User: The target is an HU domain-containing protein from Bacteroidales: MSILYKTTRFADTFTGNKETNVRVQLLSWDTLDTKAFVEYLADKNNLSKGDTYKNLTMVLEGIEAVLKNGNILNLDDFGSFSLNGSFCKDKQPGENHRAESIEIKNVVFKAEKQLKKRIATAGFEKYNPERHNKRKY

The starting antibody Fv, numbered sequentially along each chain, is: VH: EVQLVQSGAEVKKPGSSVKVSCKASGGTFRSKALSWVRQAPGQGLEWMGVINLTNGLTNYAQKFQGRVTITADESTSTAYMELSSLRSEDTAVYYCARGKSHLFNFASWGQGTLVTVSS VL: NFMLTQPHSVSESPGKTVTISCTRSSGNIGSSFVQWYQQRPGSAPTTVIYEDNKRPSGVPDRFSGSIDSSSNSASLTISGLKTEDEADYYCQSSLLSERIAVFGGGTKLTVL

Advisor: All structures and binding effects here are model predictions, so experiments might show something different.

User: Which way does binding move with VL Ser32→Asn?

Advisor: Predicted binding improves, and this mutant becomes the running best. Serine rests against target Glu39, and its backbone hydrogen-bonds to Lys49. Asparagine keeps both contacts, adds a hydrogen bond to Glu39 and reaches Asp43, so its longer amide seems to suit this acidic helix face. Neighbouring VL Ser31 gains hydrogen bonds to the target backbone, though VL Leu95 loses contact with Asp43.

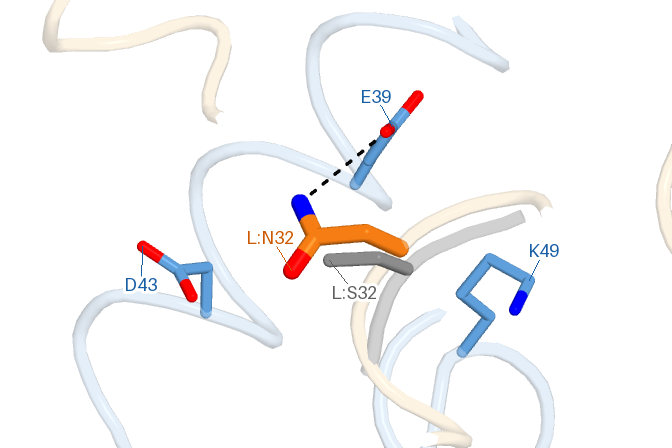
VL Ser32→Asn, with the old side chain gray, the new one orange, and target Glu39, Asp43 and Lys49 blue. Dashes in these pictures mark polar contacts in a single prediction; only those that persist from model to model count as bonds in the text.

User: Is the VL Gly30→Asp mutant a stronger binder than the running best?

Advisor: No, it is predicted to be about equivalent and is not kept. Aspartate adds contact with target Ser48, but the hydrogen bonds to Lys49 use the binder's backbone, which either residue supplies.

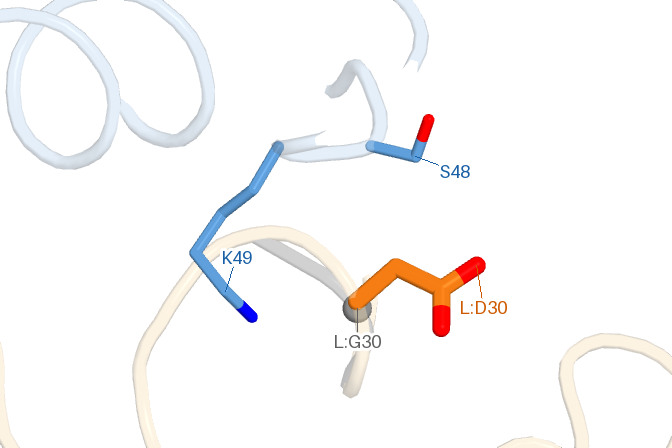
VL Gly30→Asp beside target Ser48 and Lys49.

User: What does VL Ser31→Asp do to binding?

Advisor: It severely impairs predicted binding. This CDR-L1 serine lies against target Ala42 and Asp43 and hydrogen-bonds to the backbone of Ala42 and Leu47. The mutant cannot be placed reliably, so its contacts are unknown, but a negative charge beside Asp43 is plausibly unwelcome.

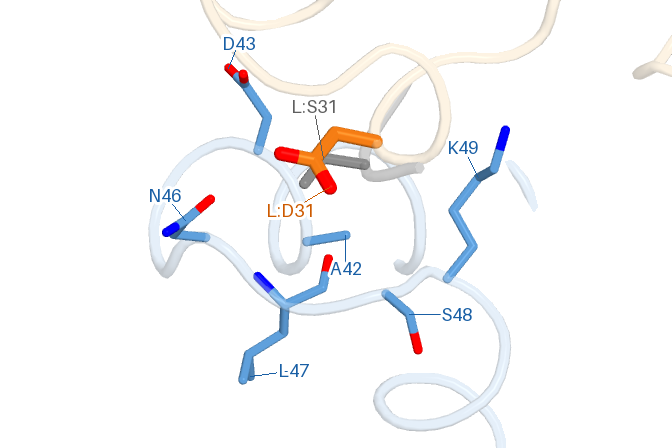
VL Ser31→Asp with target Ala42, Asp43 and Leu47.

User: Does VL Ser31→Asn improve affinity?

Advisor: No, predicted affinity drops. Asparagine trades serine's bonds to the target backbone for one to Asn46, and VH Lys32 loses its links to target Asp30 and Thr31. Since a neutral replacement also suffers, serine's small size and hydroxyl probably matter.

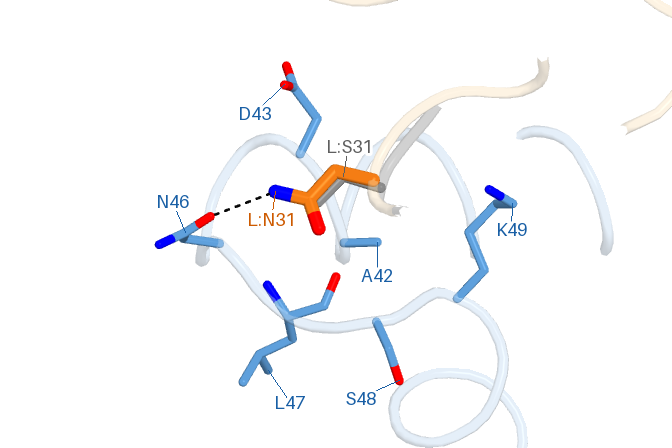
VL Ser31→Asn with target Ala42, Asn46 and Leu47.

User: How does binding change with VL Ser97→Trp?

Advisor: Modelled binding deteriorates. Tryptophan keeps this CDR-L3 position's contact with target Tyr40 and also reaches Lys44, so the contacts alone do not explain the loss.

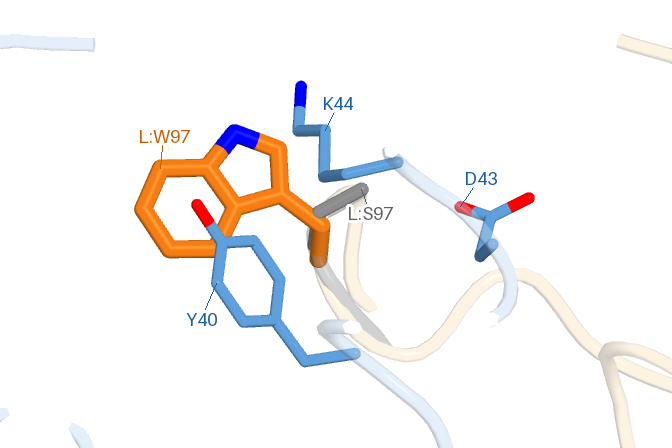
VL Ser97→Trp near target Tyr40, Asp43 and Lys44.

User: Do VH Asn59→Thr and VL Ser97→Phe together make a stronger binder?

Advisor: No, the prediction is a much weaker one. VH position 59 only grazes target Trp29 either way, and phenylalanine meets Tyr40 as serine does. VL Glu98 now sits near target Asp43, which may cause repulsion, but neither mutation can be blamed individually.

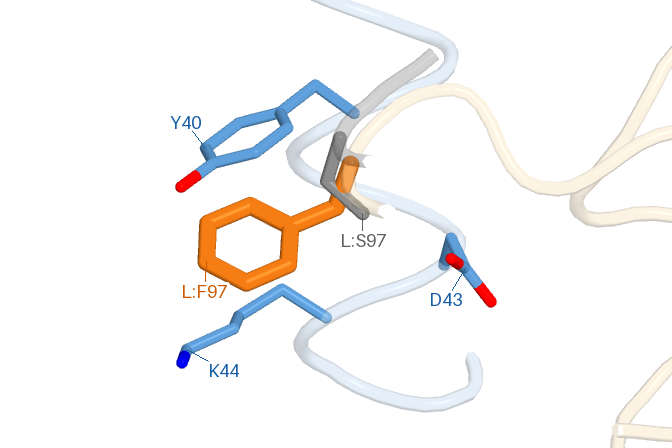
VL Ser97→Phe near target Tyr40, Asp43 and Lys44.

User: Explain what VL Lys54→Glu does to binding.

Advisor: It leaves predicted binding essentially unchanged, so lysine stays. The mutation removes a positive charge near target Lys35, but glutamate finds no lasting partner, suggesting that this CDR-L2 position is peripheral. Elsewhere, VH Thr58 gains a hydrogen bond to the backbone of target His132.

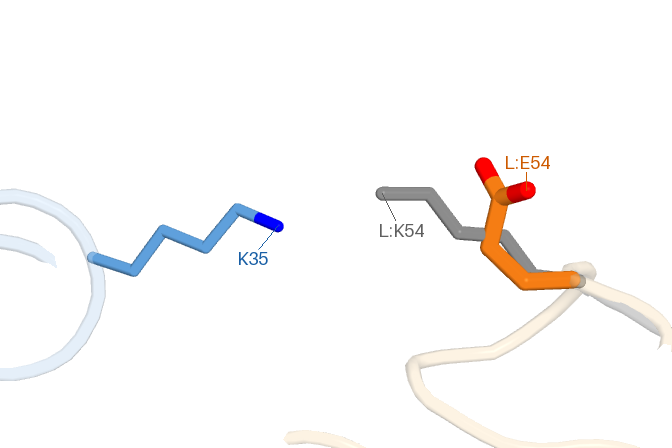
VL Lys54→Glu with target Lys35.

User: Is affinity higher with VL Asp52→Gln?

Advisor: No, computed affinity drops sharply. This CDR-L2 aspartate forms a salt bridge with target Lys49, whereas neutral glutamine hardly contacts it. Losing the charge pair is the likely cause.

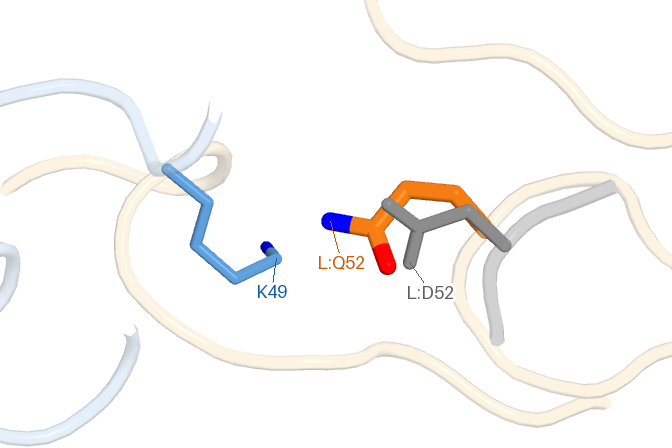
VL Asp52→Gln with target Lys49.

User: In which direction does VL Asp52→Tyr take binding?

Advisor: Predicted binding deteriorates greatly, and no dependable bound arrangement emerges. Tyrosine, like glutamine, lacks the charge to pair with target Lys49, which again points to the salt bridge.

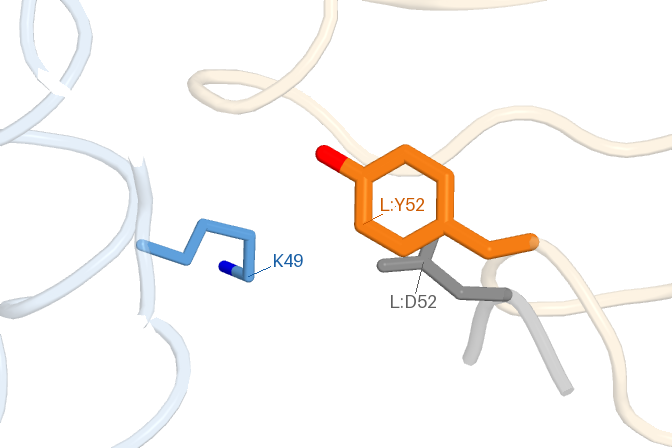
VL Asp52→Tyr with target Lys49.

User: Does the VH Asn55→Ser mutant bind more strongly than the running best?

Advisor: Yes, it is predicted to be stronger and becomes the running best. This CDR-H2 asparagine hydrogen-bonds to the backbone of target Ser28 and Trp29. Serine keeps only the Trp29 bond but also nestles against that residue, while VH Asn52 gains a hydrogen bond to target Asp30. The shorter side chain may let the loop settle closer.

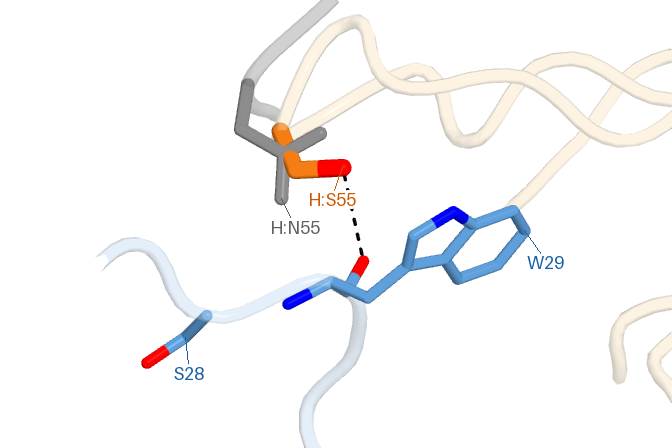
VH Asn55→Ser beside target Ser28 and Trp29.

User: What is the effect of VH His102→Ser combined with VL Gly30→Asp?

Advisor: The pair enhances predicted binding, and both join the running best. VH position 102, in CDR-H3, has no persistent target contact before or after. The aspartate again touches target Ser48 and retains the backbone bonds to Lys49. Hydrogen bonds form from VL Asn28 to target Asn46 and from VL Asn32 to target Asp43, while VL Arg24 loses its salt bridge to Asp43 and VL Ser31 its bond to Ala42. The aspartate alone makes little difference in an earlier design, so the gain could stem from VH Ser102 or from the combination.

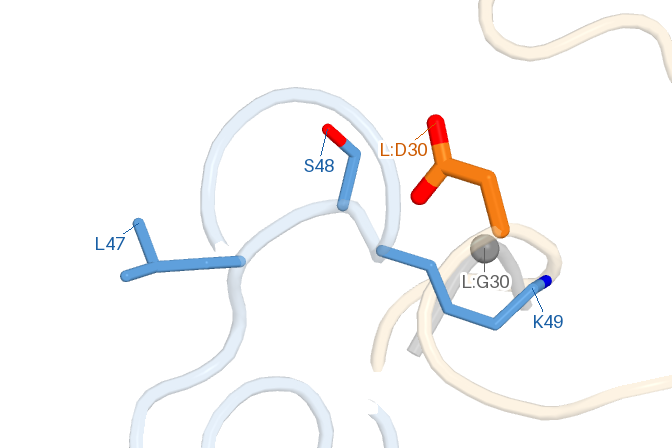
VL Gly30→Asp with target Leu47, Ser48 and Lys49.

User: Does VH Ser55→Ala with VH Thr58→Tyr improve affinity?

Advisor: No, expected affinity drops. Tyrosine exchanges threonine's bond to the backbone of target His132 for contacts along Lys134 to Tyr137. Alanine, lacking a hydroxyl, loses the bond to target Trp29, and links to Asp30 and Thr31 also disappear. Gripping the target's tail may not repay those losses, though the two mutations' effects cannot be separated.

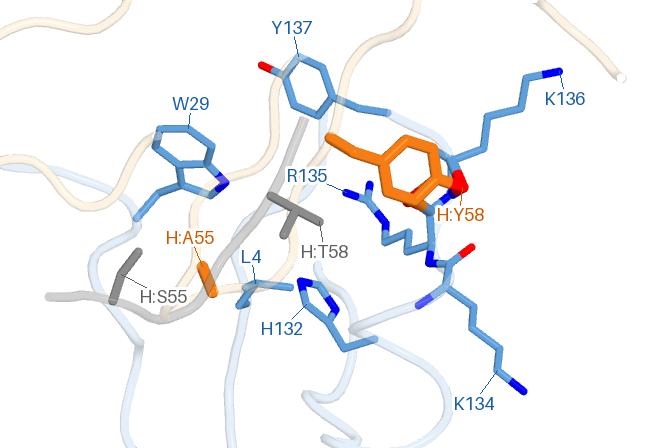
VH Ser55→Ala and Thr58→Tyr with target Trp29, His132 and Lys134 to Tyr137.

User: Which way does binding go with VL Ser31→Val plus VL Leu96→Asn?

Advisor: It deteriorates steeply in the prediction, with no trustworthy placement on the target. Valine cannot make serine's hydrogen bond to target Leu47, and polar asparagine replaces a leucine that lies against target Ala36, Glu39 and Tyr40. Either change could be responsible.

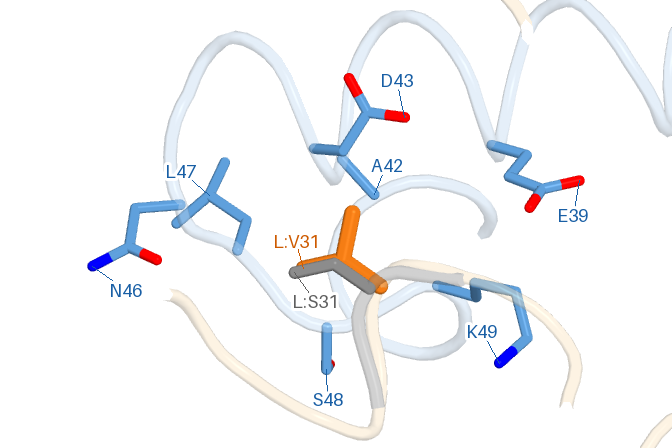
VL Ser31→Val, overlaid on the earlier design's pose, with target Ala42, Asp43 and Leu47.

User: Is the VH Ser55→Asn mutant stronger than the running best?

Advisor: No, it is modelled as weaker. Restoring asparagine recovers the bond to target Ser28 but gives up the close fit against Trp29. VH Asn52 and VH Tyr60 also lose their bonds to target Asp30 and Asn133, respectively. This supports the earlier preference for serine.

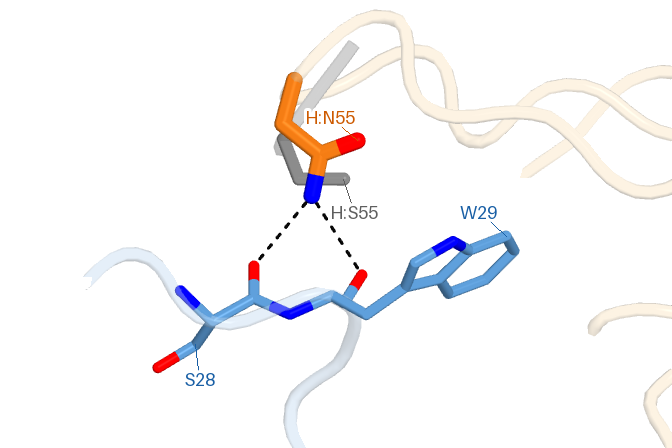
VH Ser55→Asn beside target Ser28 and Trp29.

User: How does VH Asn59→Gly affect binding?

Advisor: It impairs predicted binding. Both residues merely brush target Trp29, but neighbouring VH Thr58 loses its bond to target His132. Glycine's flexibility may loosen this part of CDR-H2.

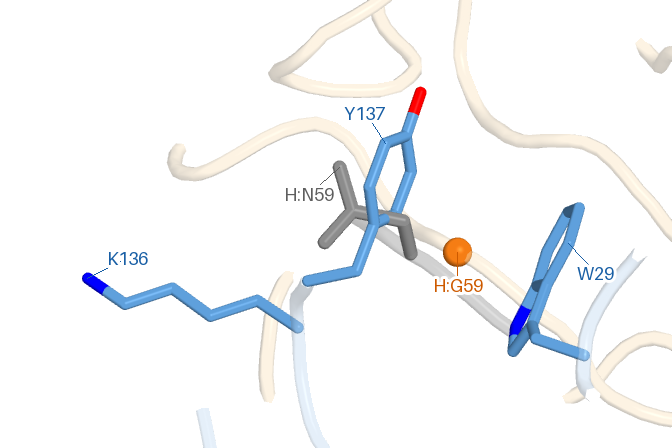
VH Asn59→Gly with target Trp29, Lys136 and Tyr137.

User: Does affinity rise with VL Ser31→Leu and VL Arg99→Trp?

Advisor: No, predicted affinity falls a long way, and the complex is too uncertain to read new contacts from. Leucine may crowd serine's site beside target Ala42 and Asp43, while tryptophan replaces an arginine resting on target Met1 and Trp29. Their separate contributions are unknown.

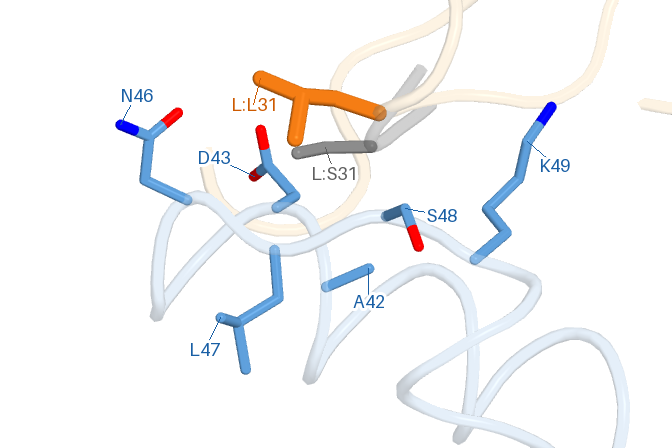
VL Ser31→Leu with target Ala42, Asp43 and Leu47.

User: What change in binding, if any, follows VH Ser55→Asn with VH Gly99→Ile?

Advisor: Computed binding deteriorates markedly. Asparagine again bonds to the backbone of target Ser28 and Trp29. VH position 99 makes no stable target contact as either residue, yet the binder shifts: VH Leu103 meets target Lys35 and Ala36, and hydrogen bonds to Asp30, Thr31 and His132 are lost. Asparagine alone costs less, so isoleucine probably adds harm, perhaps by reshaping CDR-H3.

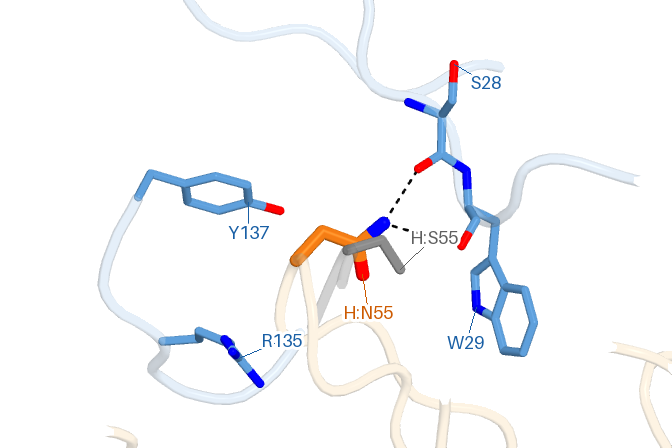
VH Ser55→Asn with target Ser28, Trp29, Arg135 and Tyr137.

User: Which design is best overall, and what does this target want from a binder?

Advisor: The best carries VH Asn55→Ser and His102→Ser with VL Gly30→Asp and Ser32→Asn: VH: EVQLVQSGAEVKKPGSSVKVSCKASGGTFRSKALSWVRQAPGQGLEWMGVINLTSGLTNYAQKFQGRVTITADESTSTAYMELSSLRSEDTAVYYCARGKSSLFNFASWGQGTLVTVSS VL: NFMLTQPHSVSESPGKTVTISCTRSSGNIDSNFVQWYQQRPGSAPTTVIYEDNKRPSGVPDRFSGSIDSSSNSASLTISGLKTEDEADYYCQSSLLSERIAVFGGGTKLTVL

It is predicted to bind far better than the starting design, with moderate confidence in the modelled interface.

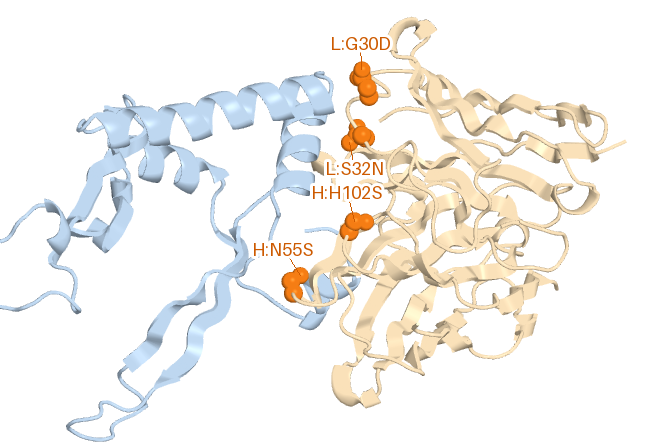
The final complex, with the target pale blue, the binder pale orange and side chains that differ from the start as orange spheres.

On the VL side, the predictions favor polar side chains matched to the target's acidic helix face and the loop after it. These are an amide at VL 32 for target Glu39 and Asp43, a small serine at VL 31 for the Leu47 backbone, and a negative aspartate at VL 52 for Lys49. VL Leu96 adds nonpolar contact along the helix, and VL Glu51 pairs with target Lys35.

On the VH side, they favor a small hydroxyl at position 55, which joins VH Val50, Asn52, Leu57 and Leu103 around target Trp29. VH Ser102 and VL Asp30 are supported only as a pair.

The predictions argue against enlarging VL Ser31, removing the charge of VL Asp52, putting aromatic rings at VL 97 or glycine at VH 59, and probably against adding bulk at VH Gly99. Extra contacts alone do not ensure better predicted binding, especially when they come at the expense of those around target Trp29 and Asp30.